Nanobody design against a PaaI family thioesterase

The target was a PaaI family thioesterase from a Rhodocyclaceae bacterium.

Target sequence: MHLIRASMPVIEHGRTEIHVPHWDGVEQQHGFVHGGVVGMIADSAAGYAAMTVVPATASVLTVEYKMNLVAPADGEKLIARGSVLRPGRTLIVTRAEVFAVTDTRETLCALMQQTIMVMHGKAEK

Starting nanobody, numbered sequentially along the chain: QVQLVESGGGLVQAGGSLRLSCAASGSIPRIHAIGWYRQAPGKQRELVAAIKVGSRLEYADSVKGRFTISRDNAKNTVYLQMNSLKPGDTAVYYCNLATFIPSGRYDYWGQGTQVTVSS

Predicted structure:
Amino acid sequence: MHLIRASMPVIEHGRTEIHVPHWDGVEQQHGFVHGGVVGMIADSAAGYAAMTVVPATASVLTVEYKMNLVAPADGEKLIARGSVLRPGRTLIVTRAEVFAVTDTRETLCALMQQTIMVMHGKAEK
Amino acid sequence: QVQLVESGGGLVQAGGSLRLSCAASGSIPRIHAIGWYRQAPGKQRELVAAIKVGSRLEYADSVKGRFTISRDNAKNTVYLQMNSLKPGDTAVYYCNLATFIPSGRYDYWGQGTQVTVSS
């Protein structure tokens, strides 16, 4: 997250936001943000959202996801919004949406759904 | 890096009280949970109390109503007020800070402070 200058200004129960400014280090050809960066912040936003709904002793692991890149990541920054769709003791279903932002206009550029496994009793020793 | 330093442990009679403190220093990351675990000899480390994101509190059933966790954000310090102590509360108490990372979570641990309850 630090390498791409990402921040997480919103972290709530079942909901997170990750912000990444558009700068040279995240660009691909033609000035768009790399699809790899889009995927990384989507995955992280959903994973952190899942962390907010599990017990203090648990952690989470992404089991599977599907991502649709639906528009160019073209804007002054990207916002990834993670949300828990279905909480559960063992499996959590999440969604992440990535928006390209210019001024106040947001354009959806990626959508991700994930299955996340809850790892109980995994506090590090 | 984060450093956690516990204090306030000691020997106390059954029915007595102690207050544990955990001072956090260094670059404090975004917190998933901060709180207290304990480990008695021959047993697994278990959660005692935690302050989770959104200031939600979680307590082990064995301490509910007797222990209270609180936080002073200005001092980066977490407290565990332990009342009505029982011999079964005897353990090493560890401060824990769990953080968000891309792989899920990372834990920082203090060195532990001994609490011994006798009569």

All structures and binding effects described here were computed, so however reasonable they look, they remain unmeasured predictions.

Round 1 made the substitution A50I in the binder's CDR2, and the modelled interface was essentially unchanged. Alanine had only grazed target A56, whereas the larger isoleucine rested against it. The nanobody also shifted: its R30 reached target P9 and its H32 traded target M51 for T52, while its Y37 and K52 lost target T57 and A56, respectively. The gains and losses apparently balanced, and the starting design remained the parent, the best design so far on which each substitution was made.

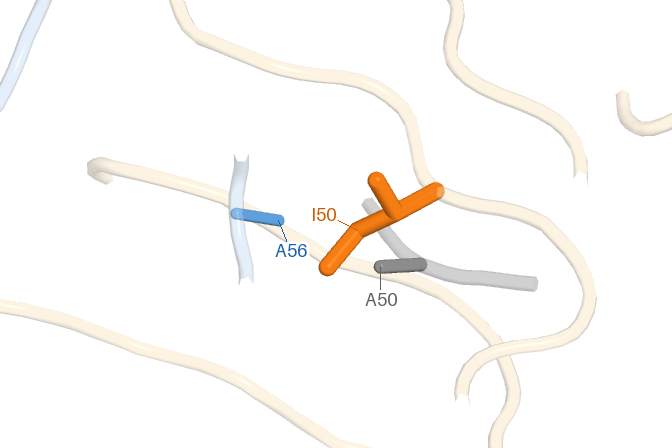
A50I beside target A56, with the old side chain in gray, the new one in orange and target residues in blue. These views use one predicted model apiece and draw its polar contacts as dashes; the text goes by what most predictions agree on, which may be fewer bonds.

Round 2 tried D107G in CDR3, with no real effect on the modelled interface. The aspartate had lain against target A123 and E124 and hydrogen-bonded to the E124 backbone; glycine made no lasting contact. Either this attachment near the target's C-terminus was worth little, or changes elsewhere, such as binder R30 again reaching target P9, made up for it. The parent was kept.

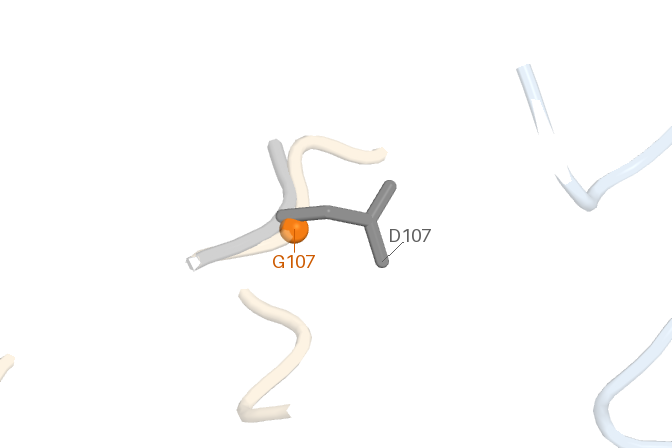
D107G, with the old binder laid onto the new pose and no target residue near enough to draw.

With A50E in round 3, the modelled interface deteriorated. In place of alanine's faint contact with target A56, there was no reliable binding pose to examine. Since isoleucine had been tolerated here, charge was a likelier problem than size: a carboxylate beside a small nonpolar residue could lose water without gaining a partner. A50 stayed.

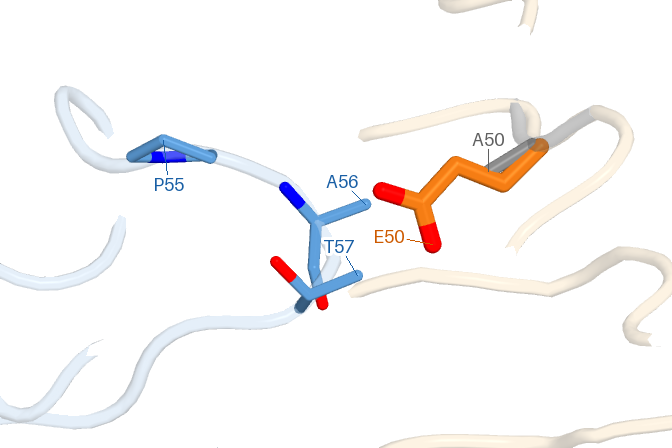
A50E laid onto the earlier design's pose, near target P55, A56 and T57.

Round 4 introduced K52H in CDR2, and the modelled interface improved. Histidine lay against target A56 just as lysine had, so the contact changes were elsewhere. Binder L47 joined in on A56, binder R56 gained a hydrogen bond to the target V54 backbone, and binder F100 reached target M8, while CDR3 let go of target S59 and A123. A compact, mostly neutral ring may have suited the small alanine better than a long charged chain, allowing its neighbours to settle. This variant became the parent.

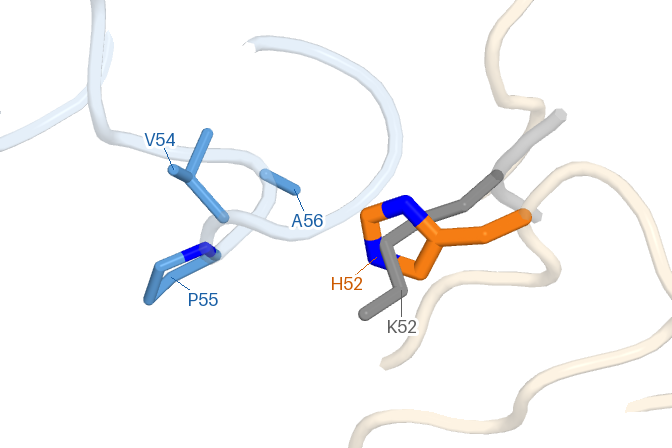
K52H alongside target V54, P55 and A56.

In round 5, F100L in CDR3 improved the modelled interface greatly. Phenylalanine had touched target M8, I11, Y48, M51 and T52, while leucine kept only the aliphatic group of M8, I11 and M51. Nearby, binder P102 gained contact with M8, and the backbone of binder I101 lost a hydrogen bond to Y48. The smaller, more adaptable leucine probably fitted this hydrophobic patch better than a rigid ring and let the loop sit more closely. F100L was carried forward with K52H.

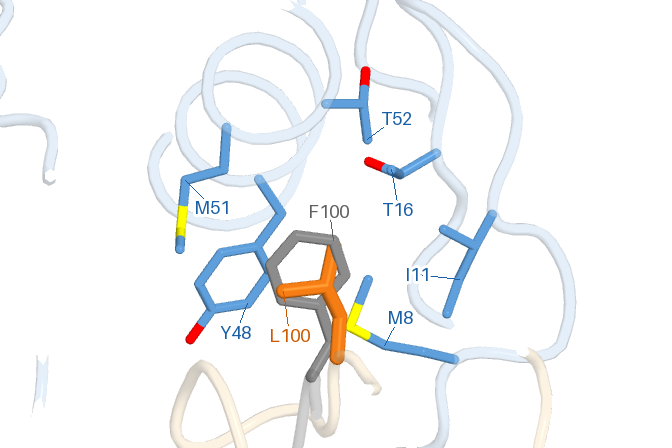
F100L among target M8, I11, Y48, M51 and T52.

Round 6 tested P102S in CDR3, and the modelled interface deteriorated sharply. Proline had nestled against target M1, A6, S7 and M8. Serine retained only M1, along with the backbone hydrogen bond to target Y48, and the return of binder I101's bond to Y48 did not compensate. Proline likely supplied both a nonpolar surface and a stiffened loop, neither of which serine could offer. The substitution was discarded.

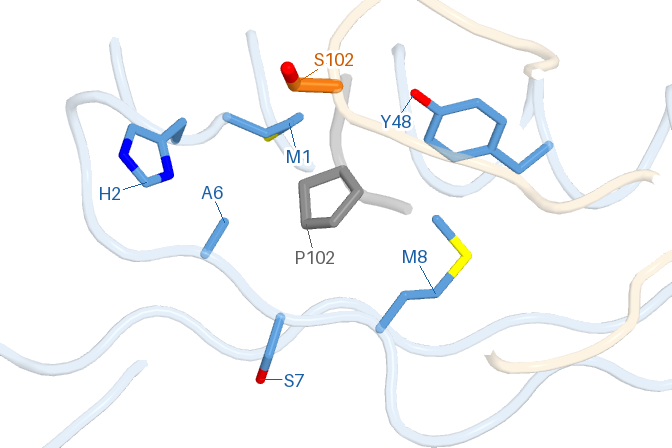
P102S with target M1, A6, S7, M8 and Y48.

The substitution in round 7 was E58R in CDR2, which caused a large deterioration of the modelled interface. Glutamate had rested on target P55 and hydrogen-bonded to the target A56 backbone, but the arginine variant could not be placed with confidence. A carboxylate can accept a hydrogen bond from a backbone amide, whereas arginine's side chain is a donor, a plausible reason for the loss. The parent retained E58.

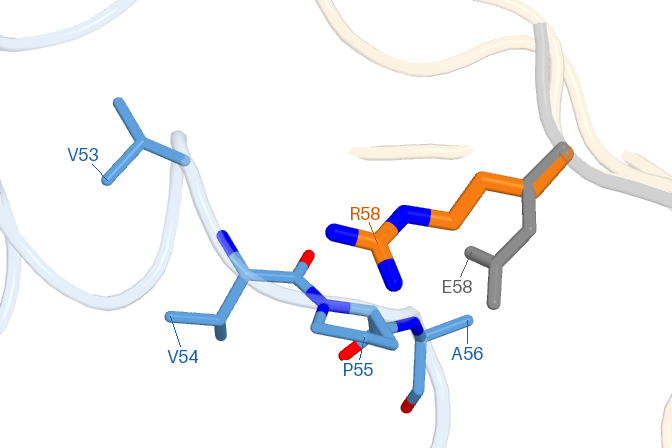
E58R laid onto the earlier design's pose, beside target V53, V54, P55 and A56.

Round 8, I101T in CDR3, left the modelled interface about where it was. Both isoleucine and threonine merely brushed target M8 and Y48. The side chain here seemed to contribute little, since a smaller, more polar one served equally well. It was not adopted.

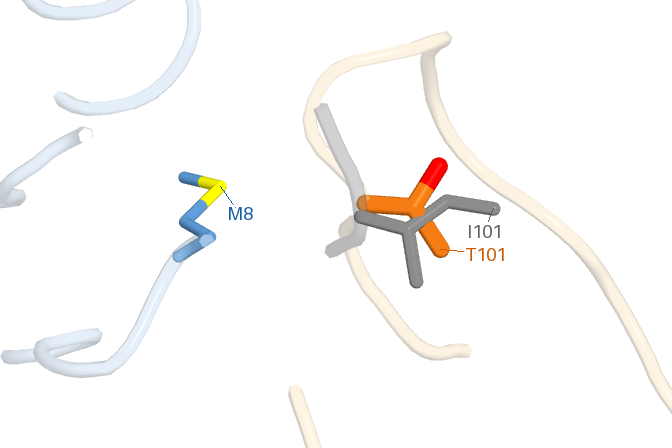
I101T near target M8.

Round 9 made S103T in CDR3, and the modelled interface held steady. Serine had skimmed target M1 and Y48; threonine did the same and lightly touched target H2. The extra methyl group evidently found room but little to grip, and the parent stayed as it was.

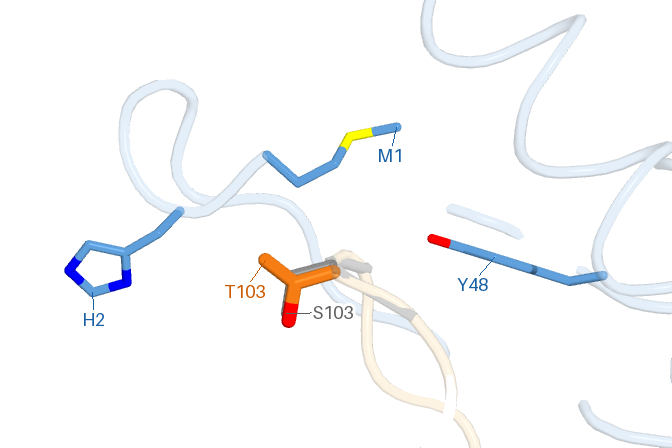
S103T near target M1, H2 and Y48.

G104Y, in CDR3, followed in round 10, and the modelled interface deteriorated severely. The glycine backbone had hydrogen-bonded to target Y48, whereas tyrosine held no stable contact. The whole nanobody moved, with its R30 leaving target P9 for M8 and its H32 leaving target T52 for A56. Glycine probably permitted a close approach or a backbone turn that a bulky residue could not, and it was retained.

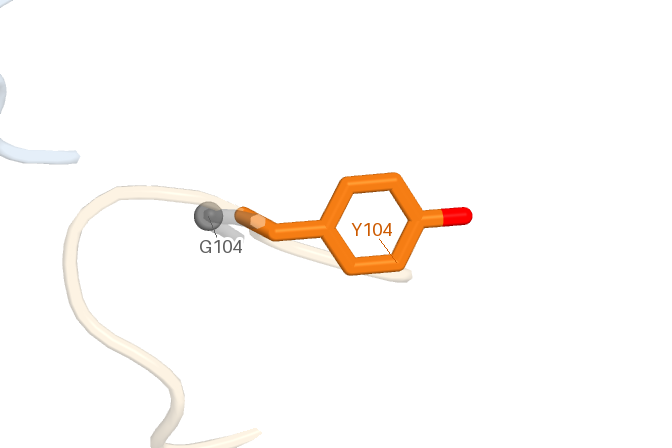
G104Y, with the old binder laid onto the new pose and no target residue within drawing range.

Round 11 tried G104F, which also made the modelled interface deteriorate heavily. The backbone bond to target Y48 vanished, phenylalanine found no steady partner, and the pose shifted with the same losses at target P9 and T52. Because the ring lacked tyrosine's hydroxyl, the shared cause appeared to be bulk or the loss of glycine's backbone freedom. The parent was unchanged.

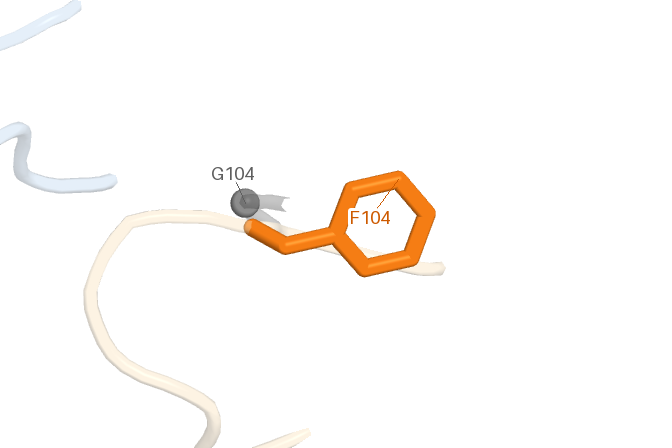
G104F, with the old binder laid onto the new pose and no target residue close enough to show.

After R56Y in CDR2 in round 12, the modelled interface deteriorated greatly. Arginine had lain along target V53 and hydrogen-bonded to the backbone of target T52 and V54, where a helix gives way to a loop. Tyrosine kept none of this, and binder H32 also lost target M51. Carbonyls at a helix end are natural partners for a guanidinium group, which a phenol presumably could not replace. R56 stayed.

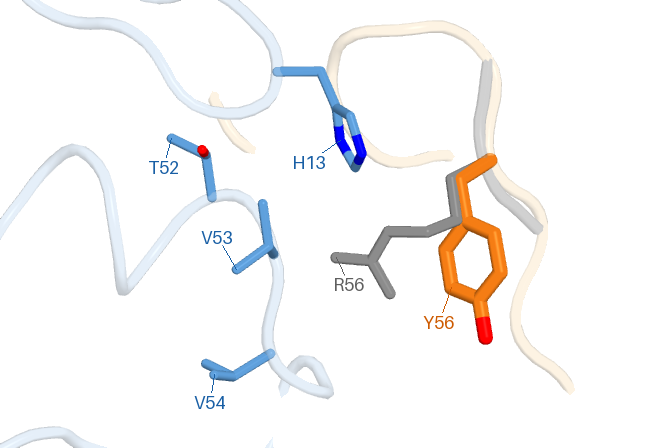
R56Y with target H13, T52, V53 and V54.

Round 13 tested R56K, and the modelled interface again deteriorated by a wide margin. Lysine preserved the positive charge but lost the backbone hydrogen bonds and only grazed target V53. Together with the tyrosine result, this suggested that the site depended on arginine's reach and its flat array of donors, with charge alone being insufficient. The variant was dropped.

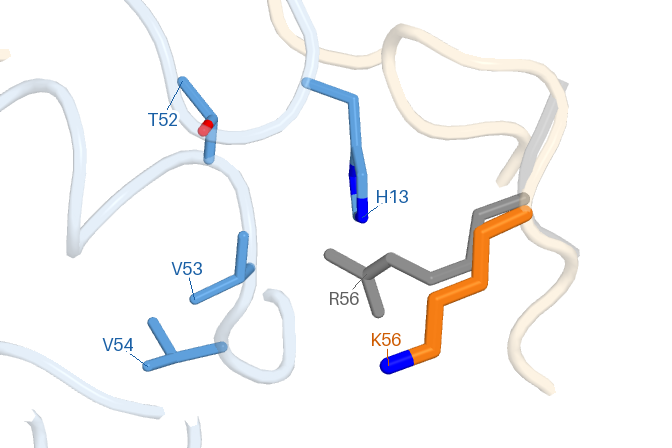
R56K with target H13, T52, V53 and V54.

In round 14, E58W brought a steep deterioration of the modelled interface. No dependable pose emerged to compare with glutamate's hold on target P55 and the A56 backbone. Tryptophan and arginine are both larger than glutamate and both lack its acceptor oxygens, so crowding, the missing hydrogen bond or both could explain the two results. Glutamate was kept.

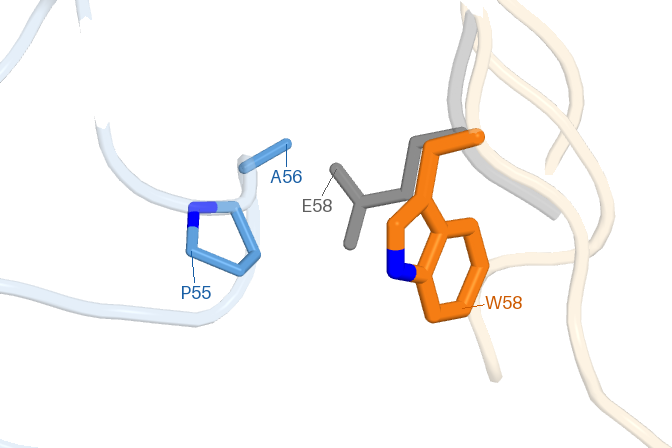
E58W beside target P55 and A56.

Round 15 placed P102F in CDR3, and the modelled interface deteriorated, though less than with serine. Phenylalanine likewise kept target M1 and the backbone bond to target Y48 while losing A6, S7 and M8. Hydrophobicity may have softened the loss, but proline's compact shape and constrained backbone seemed to be what this site needed. P102 remained.

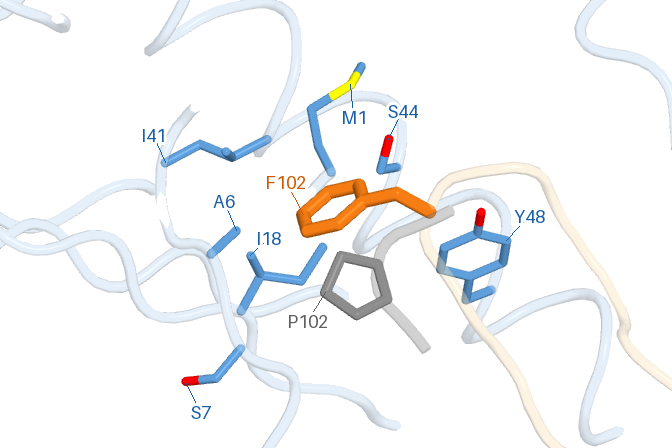
P102F among target M1, A6, S7, I41, S44 and Y48.

Round 16 made H32K in CDR1, and the modelled interface improved. Histidine had sat against target M51 and T52. Lysine gave up T52 but stayed against M51 and added a hydrogen bond to its backbone. Its flexible chain probably allowed it to lie along the methionine while delivering an amino group to a carbonyl near the helix end. H32K joined K52H and F100L in the new parent.

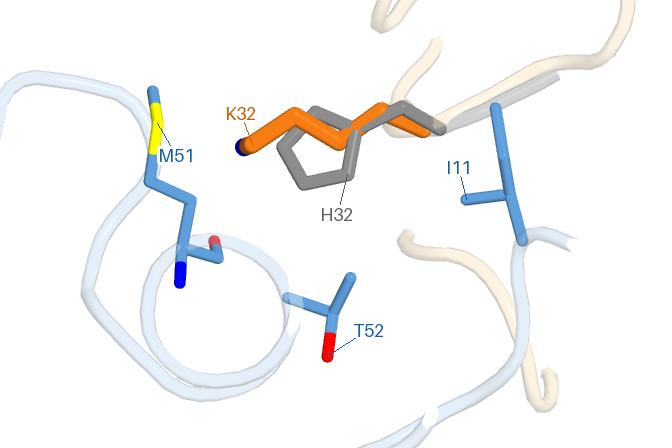
H32K beside target I11, M51 and T52.

With S103R in round 17, the modelled interface deteriorated. Where serine had only brushed target M1 and Y48, arginine formed a salt bridge with target D43 and hydrogen bonds to target T62 and Q114. These came with a shifted pose, in which binder R30 lost target P9 and binder K32 exchanged its bond to the target M51 backbone for one to P55. The new polar contacts apparently did not repay that disruption, and S103 was retained.

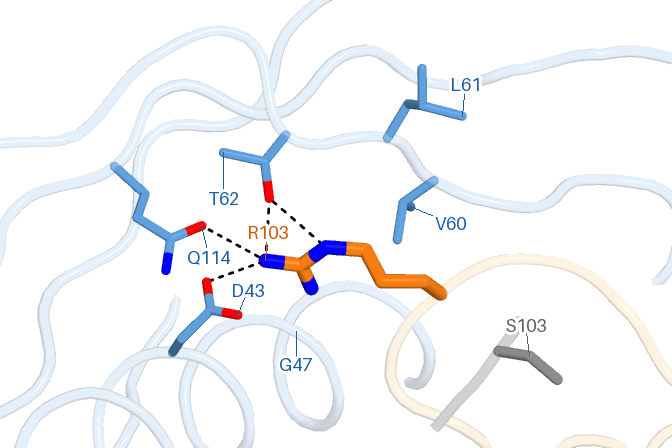
S103R, with the old binder laid onto the new pose, near target D43, T62 and Q114.

Round 18 tried G54R in CDR2, and the modelled interface deteriorated strongly. Glycine had scarcely met target H13, whereas arginine pressed against it. Binder V53 and R56 also moved onto H13, losing their contacts with target T52 and V53, respectively. The large side chain seemed to draw CDR2 away from the helix end, perhaps also by restricting its backbone. It was not kept.

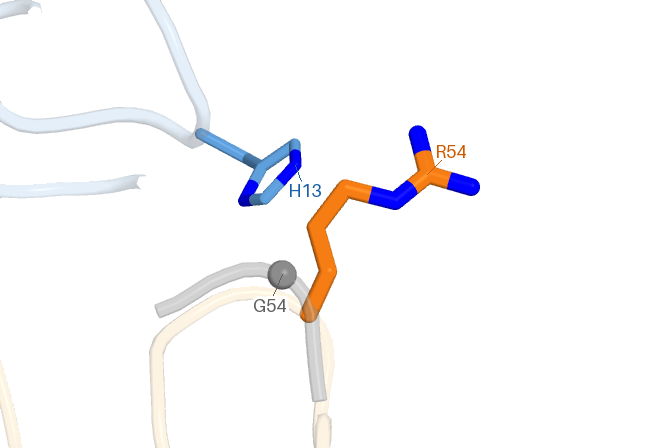
G54R beside target H13.

The best design overall was the round 16 variant, carrying H32K, K52H and F100L. Its modelled interface was greatly improved over the start and was predicted with confidence.

Final sequence: QVQLVESGGGLVQAGGSLRLSCAASGSIPRIKAIGWYRQAPGKQRELVAAIHVGSRLEYADSVKGRFTISRDNAKNTVYLQMNSLKPGDTAVYYCNLATLIPSGRYDYWGQGTQVTVSS

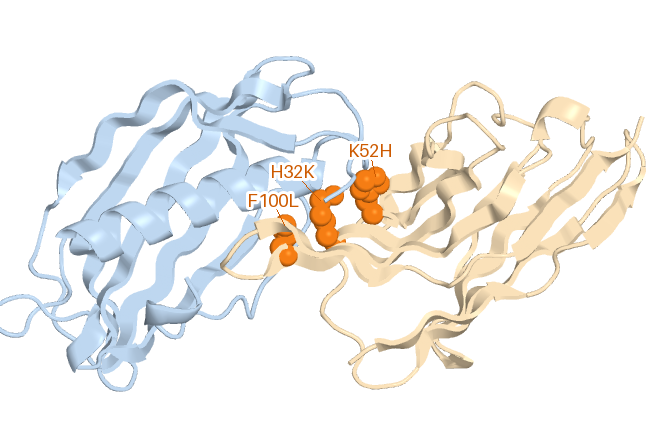
The final complex, with the target in pale blue, the binder in pale orange and side chains that differ from the start as orange spheres.

The predictions favored a close CDR3 fit to the target's hydrophobic patch. Leucine was preferred to phenylalanine at binder position 100, where it touched target M8, I11, Y48 and M51 in the final model. Proline at 102 fitted the target's N-terminal loop, and glycine at 104 preserved a backbone bond to target Y48. Along target residues 51 to 56, the models favored side chains able to hydrogen-bond to the backbone: lysine at binder position 32, arginine at 56 and glutamate at 58, with a compact histidine at 52 against target A56. Binder R30 also engaged target P9 and I11, binder R105 engaged target M51 and A56, and framework R45 formed a salt bridge with target E124, though these positions were never varied.

Binder positions 50, 101, 103 and 107 each tolerated a substitution without predicted gain. The models disfavored an acid at 50, bulky residues in place of the glycines at 54 and 104, and every replacement tried at 56, 58 and 102. They also disfavored a long arginine at 103, whose new contacts came at the expense of the established pose.